The target is kinetochore protein SPC25.

Target sequence: MKKNNFNILSKYYAKEKENKIKELDNKKKEYKRKIINIQQLIEEKTHRINKLRKENKKYKIKYERLKQIFYERGLTINIINKNYNIKEWDNLYLRMESNLLAIYLKDGKEVKLFDEGTTIILEELLKDKDYSLVATRVYEKFIKVQLHIR

Starting binder sequence: SKKKKKDDADDDDEKQDIKEIIAALLKIFQDDDDDDDDDEFDKIFIKKLKKILDMVEDGDDDDIDEAQEQLSNVMLQPILNQFILIKEVSNS

Here is the predicted structure of the unmutated complex.
Amino acid sequence: MKKNNFNILSKYYAKEKENKIKELDNKKKEYKRKIINIQQLIEEKTHRINKLRKENKKYKIKYERLKQIFYERGLTINIINKNYNIKEWDNLYLRMESNLLAIYLKDGKEVKLFDEGTTIILEELLKDKDYSLVATRVYEKFIKVQLHIR
Amino acid sequence: SKKKKKDDADDDDEKQDIKEIIAALLKIFQDDDDDDDDDEFDKIFIKKLKKILDMVEDGDDDDIDEAQEQLSNVMLQPILNQFILIKEVSNS
């Protein structure tokens, strides 16, 4: 590298300015990329939020109508008849058994145990409500029980 | 079926009750506009309801008893799905 006394100070200062300009240009490009990425993320999240809200509204409306059918018409439950002492129009009772809902005779005999999914649904439907649970048909092999939520 | 008729009026009432419930359910789930074609759960639910309806229309007393139990079980599933979906949205 050969130096020239005329050019040393002038070239150094010009190079320093050029480096600063390049640094600022690189930062500007970086900020532009970040802005674009943020805008794309906002659009993606906004779309997802709108989709979830629309789905939630549809499901709420449909399932509130379905719940009204349950409240108006009740639910028929079949019990395997193991020669229980039960007659038509006898009352039955719901109680929790080890975190699962179960059906009991008046004398405390358990006649049916629900699974976890049915327990969750029935607990929510019965929350703060009265019910009647009545044997409507007694056959040799099974018993029909009608649940009404009041 | 070789079942003797016990009481034709009671059988007709049970059959009609099941049909009326299914008709009400189909109205709720089929009465959507056209922009909800991607609800796969609704399609499965509607298909199950139609199968139960066929069982009631074509079946004997034992088929009516089975249809009643299947209808009660099928009606519980949409409510469970709603509770799960509401919980997911609330946690978002």

All structures and binding effects described here are computed, and none has been measured.

The first design, Asp33→Gln + Glu69→Arg + Ser72→Met + Leu85→Asp, is predicted to bind more weakly than the starting binder, which remains the template. Originally, Glu69 hydrogen-bonds to target Asn78, Ser72 to the backbone of target Thr76, and Leu85 rests on target Tyr59, while Asp33 has no lasting partner. Disrupting these contacts may be responsible, but the variant cannot be placed reliably.

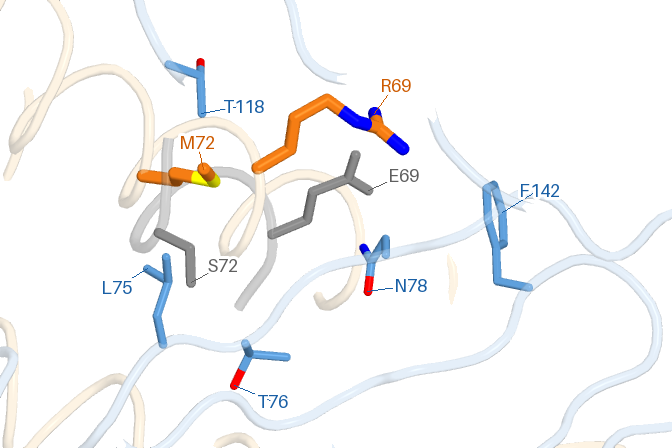
Ser72→Met and Glu69→Arg are shown with old side chains in gray, new ones in orange, and target residues, including Leu75, Thr76 and Asn78, in blue. These views use one predicted model apiece and draw its polar contacts as dashes; some don't hold up in repeat predictions, and the text doesn't count them.

The Leu76→His + Val89→Thr variant's predicted grip is tighter than before, and it becomes the template. Both positions lie in the binder's third helix. His76 keeps leucine's contact with target Ile121 and trades target Phe70 for Gly117 and Thr118. Thr89, shaped like valine but bearing a hydroxyl, adds a hydrogen bond to target Asn56 and reaches target Tyr59. Either substitution could supply the gain.

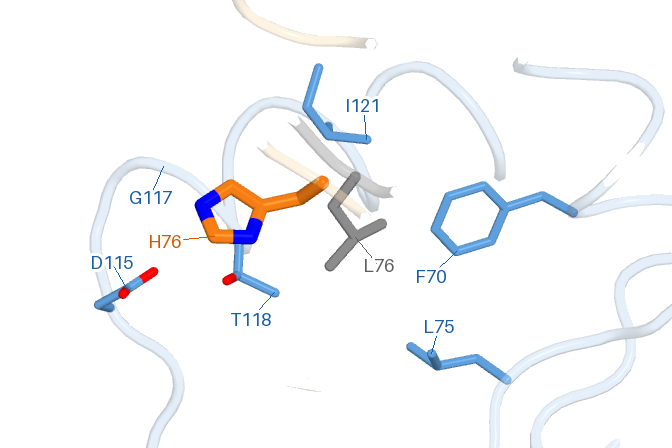
Leu76→His is shown with target Phe70, Gly117, Thr118 and Ile121.

Introducing His76→Asn + Ile79→Leu greatly decreases predicted affinity, and the template stands. Binder Ile79, in the third helix, sits among target Tyr63, Leu66, Phe70 and Ile121. Leucine branches differently and may fit this hydrophobic patch poorly, though no dependable complex emerges and loss of the His76 ring could also matter.

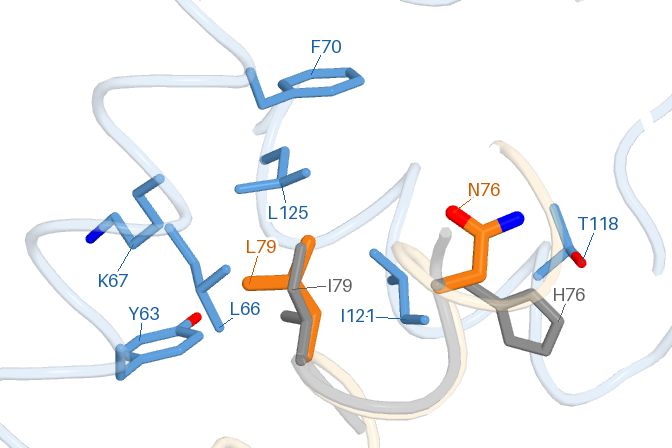
Ile79→Leu and His76→Asn are shown with target Tyr63, Leu66, Phe70, Thr118 and Ile121.

Should Leu25→Val + Ile79→Val be adopted, the target is expected to be held more weakly, so neither is kept. Val25, in the binder's first helix, still meets target Ile69 and adds target Leu66. The shortened Val79 loses target Leu66 and Phe70, while binder Ile86 loses target Asn56 and Lys60. Looser packing along the third helix is a plausible cause.

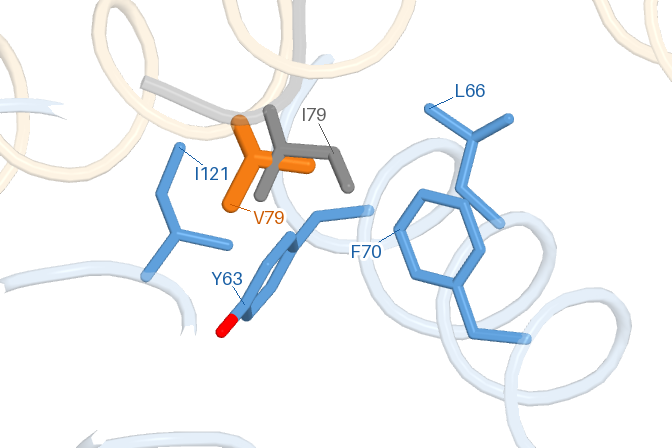
Ile79→Val is shown with target Tyr63, Leu66, Phe70 and Ile121.

Met75→Leu renders the binder far less potent in predicted binding and is dropped. In the template, Met75 extends from the third helix to target Phe70. The variant's placement is uncertain, but this isolated change suggests that flexible, unbranched methionine fits against the ring in a way leucine cannot.

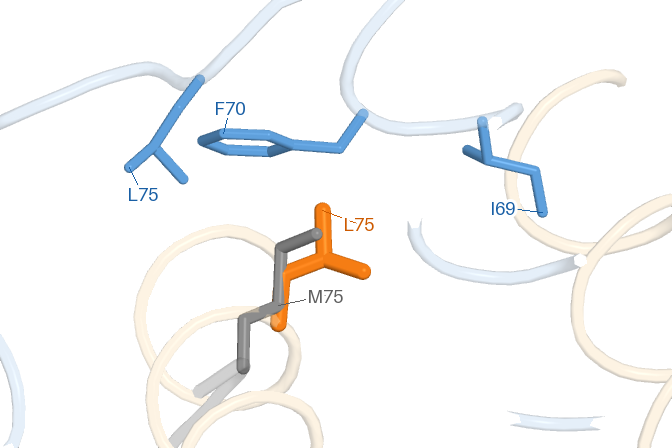
Met75→Leu is shown with target Ile69, Phe70 and Leu75.

Computed affinity following Ile79→Tyr + Thr89→Asp turns out much lower, leaving the template unchanged. No trustworthy bound structure results. Tyrosine may crowd the hydrophobic patch that Ile79 fills, and aspartate puts a charge where Thr89 lies against target Asn56 and Tyr59.

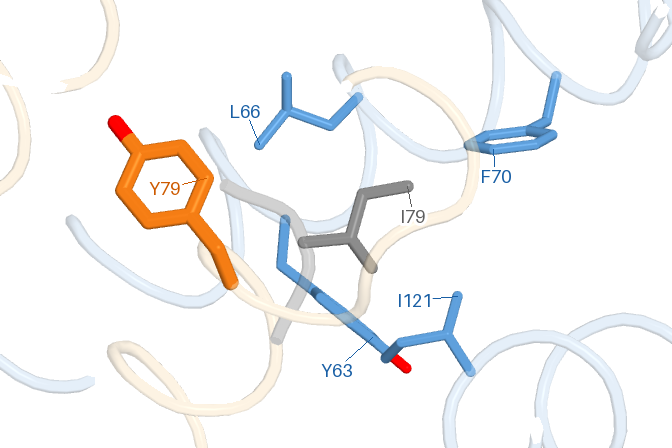
Ile79→Tyr is overlaid on the template's pose beside target Tyr63, Leu66, Phe70 and Ile121.

All told, the Ile28→Val variant is predicted to bind about as well as the template, which is retained. This first-helix residue loses target Ile69 but still lies against target Lys62, Arg65 and Leu66, so isoleucine's extra methyl group appears dispensable.

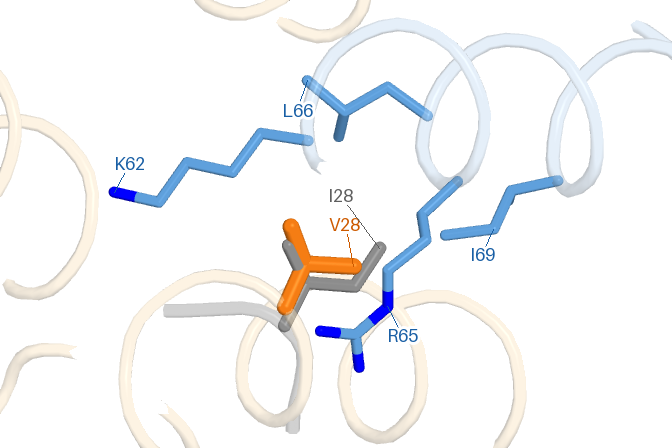
Ile28→Val is shown with target Lys62, Arg65, Leu66 and Ile69.

With Ile28→Lys + Glu69→Met + Ile79→Leu + Phe83→Gly, the modelled grip is far looser, and the design is set aside. Lys28 would bring positive charge toward target Lys62 and Arg65, and Gly83 removes a ring that meets target Tyr63 and may destabilize the third helix. Binder Ile79 is altered again, whereas Glu69 only grazes target Asn78. The complex is uncertain and the effects cannot be separated.

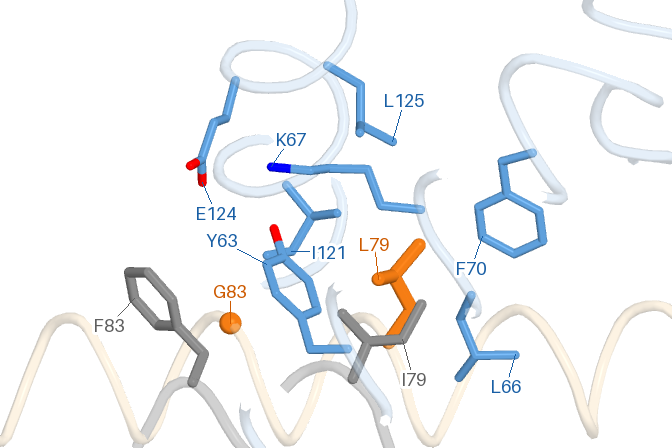
Ile79→Leu and Phe83→Gly are shown with target Tyr63, Leu66, Phe70, Ile121 and Glu124.

Introducing Ile28→Asp + Glu69→Arg + Pro78→Leu + Ile79→Trp sharply decreases predicted affinity, and none is carried forward. Binder Ile28, Pro78 and Ile79 all meet target Leu66 in the template. A charge and bulkier side chains may disrupt this nonpolar cluster, although no reliable structure shows how.

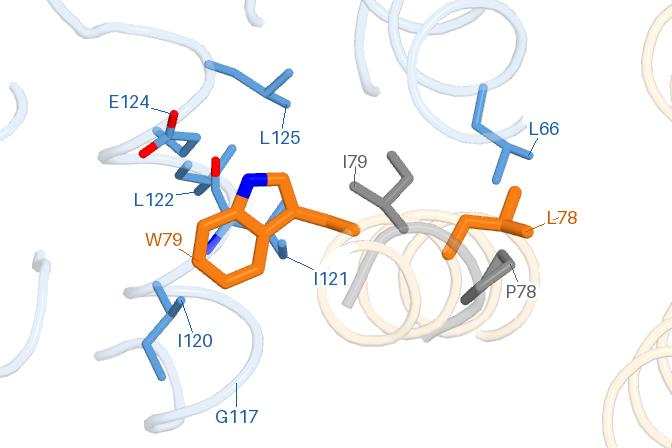
Ile79→Trp and Pro78→Leu are overlaid on the template's pose near target Leu66, Ile121 and Leu125.

Should Leu25→Ile + Ser72→Asn + Ile86→Val + Ser92→Ala be adopted, the target is expected to be held far more weakly, so the template stays. There, Leu25 contacts target Ile69, Ser72 brushes target Leu75 and Thr76, Ile86 lies against target Tyr59, Lys60 and Tyr63, and the terminal Ser92 meets target Leu52. The variant's position is unresolved, and these contacts do not explain why modest changes cost so much.

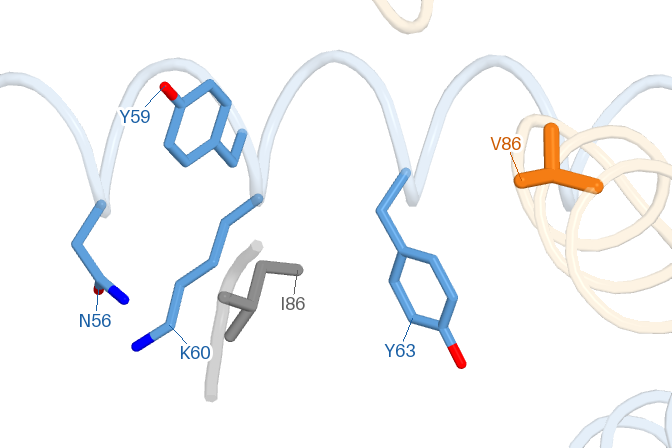
Ile86→Val is overlaid on the template's pose beside target Asn56, Tyr59, Lys60 and Tyr63.

Ile21→Thr renders the binder more potent in predicted binding, giving a new template. In the first helix, isoleucine simply leans on target Arg73. Threonine preserves that contact and adds a hydrogen bond, probably making it a better partner for the polar arginine.

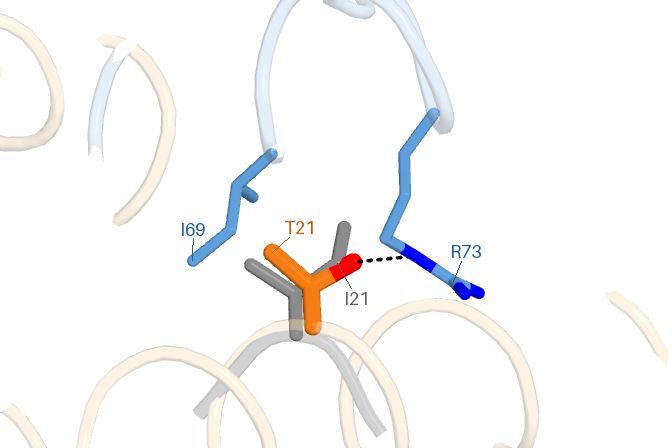
Ile21→Thr is shown with target Ile69 and Arg73.

Predicted affinity following Ile86→Val alone turns out lower, and isoleucine is retained. Valine keeps the backbone hydrogen bond to target Asn56 and the contacts with target Tyr59 and Lys60, but falls short of target Tyr63. Binder Thr89 also loses target Leu52. Late in the third helix, isoleucine's extra reach seems to matter.

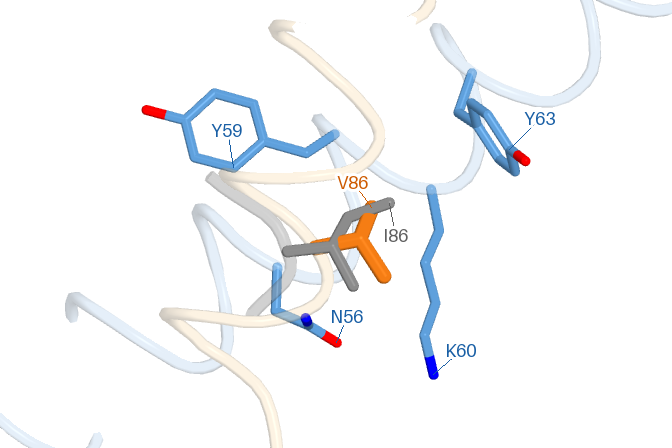
Ile86→Val is shown with target Asn56, Tyr59, Lys60 and Tyr63.

All told, the Ile28→Val + Pro78→Ala + Gln82→Lys variant is predicted to bind more strongly, and it becomes the template. Val28, roughly neutral earlier, again loses target Ile69. Ala78 has less contact with target Leu66 than proline, and Lys82 keeps glutamine's contacts with target Tyr63 and Lys62 despite sharing the latter's charge. These contacts hardly explain the gain. Removing proline may steady the third helix, but that change is not tested alone.

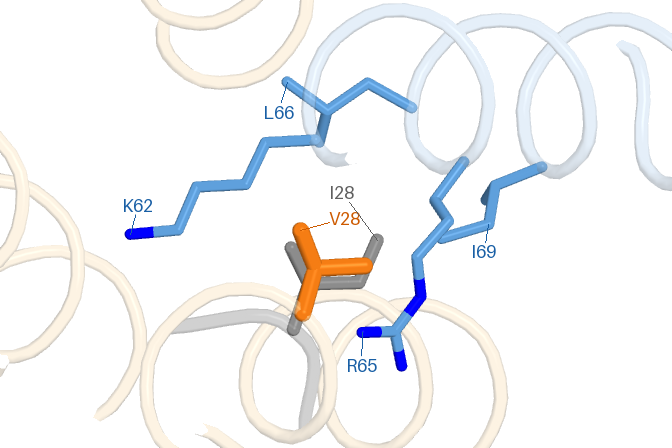
Ile28→Val is shown with target Lys62, Arg65, Leu66 and Ile69.

The Asp65→Glu + Glu69→Asp + His76→Leu + Phe83→Lys variant's predicted grip is tighter, and all four substitutions enter the template. Glu65 preserves aspartate's contacts, including a salt bridge to target Lys144, and Asp69 turns a glancing contact with target Asn78 into a hydrogen bond. The restored Leu76 exchanges target Thr118 for the nonpolar Ile121. Lys83 gives up target Ile120 and Ile121 but stays against target Tyr63 and forms a salt bridge with target Glu124. Both polar pairing and hydrophobic matching may contribute.

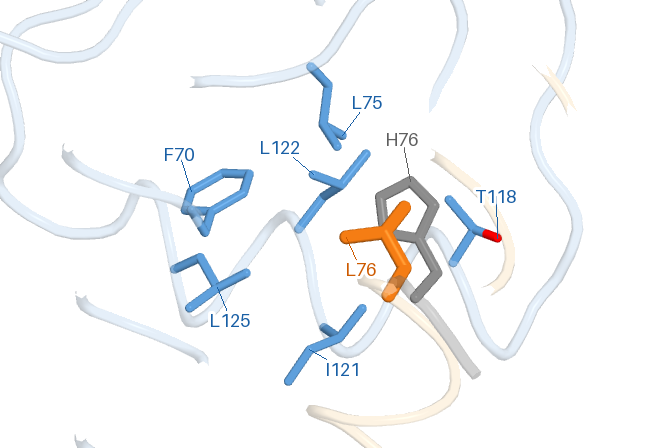
His76→Leu is shown with target Phe70, Leu75, Thr118 and Ile121.

Introducing Asp10→Ile leaves predicted affinity essentially unchanged, and the template is kept. Asp10, in the binder's first helix, has no persistent target contact, and isoleucine only skims target Lys144, consistent with a peripheral position.

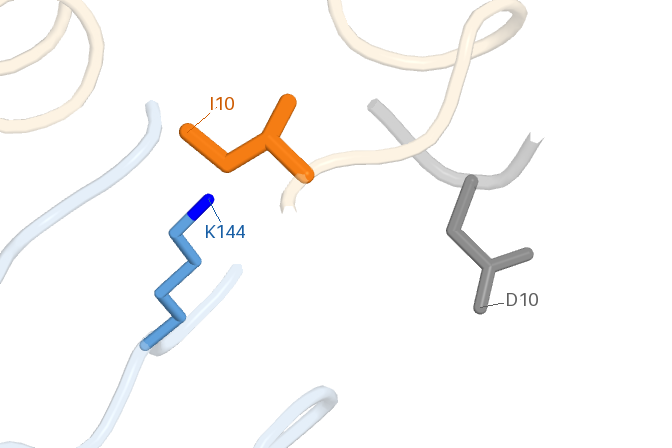
Asp10→Ile is shown near target Lys144, with the template overlaid on the variant's pose.

The best design carries Ile21→Thr + Ile28→Val + Asp65→Glu + Glu69→Asp + Pro78→Ala + Gln82→Lys + Phe83→Lys + Val89→Thr. It is predicted to bind far better than the starting binder, and its interface is modelled with confidence.

Final binder sequence: SKKKKKDDADDDDEKQDIKETIAALLKVFQDDDDDDDDDEFDKIFIKKLKKILDMVEDGDDDDIEEAQDQLSNVMLQAILNKKILIKETSNS

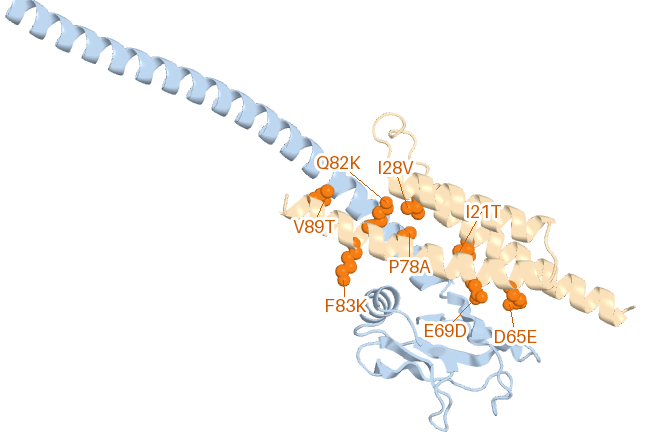
The final complex is shown with the target in pale blue, the binder in pale orange, and side chains that differ from the start as orange spheres.

The predictions favor a binder whose third helix lays closely fitting hydrophobic side chains on the target: Met75 against target Phe70, Ile79 among target Tyr63, Leu66, Ile121 and Leu125, and Ile86 against target Tyr59 and Tyr63. Leucine at 75 and valine at 86 each weaken predicted binding alone. Every design replacing Ile79 also fares worse, though always alongside other substitutions. The first helix adds nonpolar support through Leu25 and either isoleucine or valine at 28.

Around this core, the predictions favor complementary polar groups. Binder Thr21 beside target Arg73 is the only isolated gain, although its hydrogen bond is absent from the final model. Binder Asp17 and Glu20 pair with the same arginine, and binder Glu14 and Glu65 with target Lys144. Combined substitutions support Asp69 facing target Asn78, Lys83 facing target Glu124, Thr89 facing target Asn56, and alanine over proline at binder position 78. The changes to avoid are reshaping the core, even conservatively, and, on less direct evidence, placing charges at binder positions 28, 85 or 89 or glycine at 83.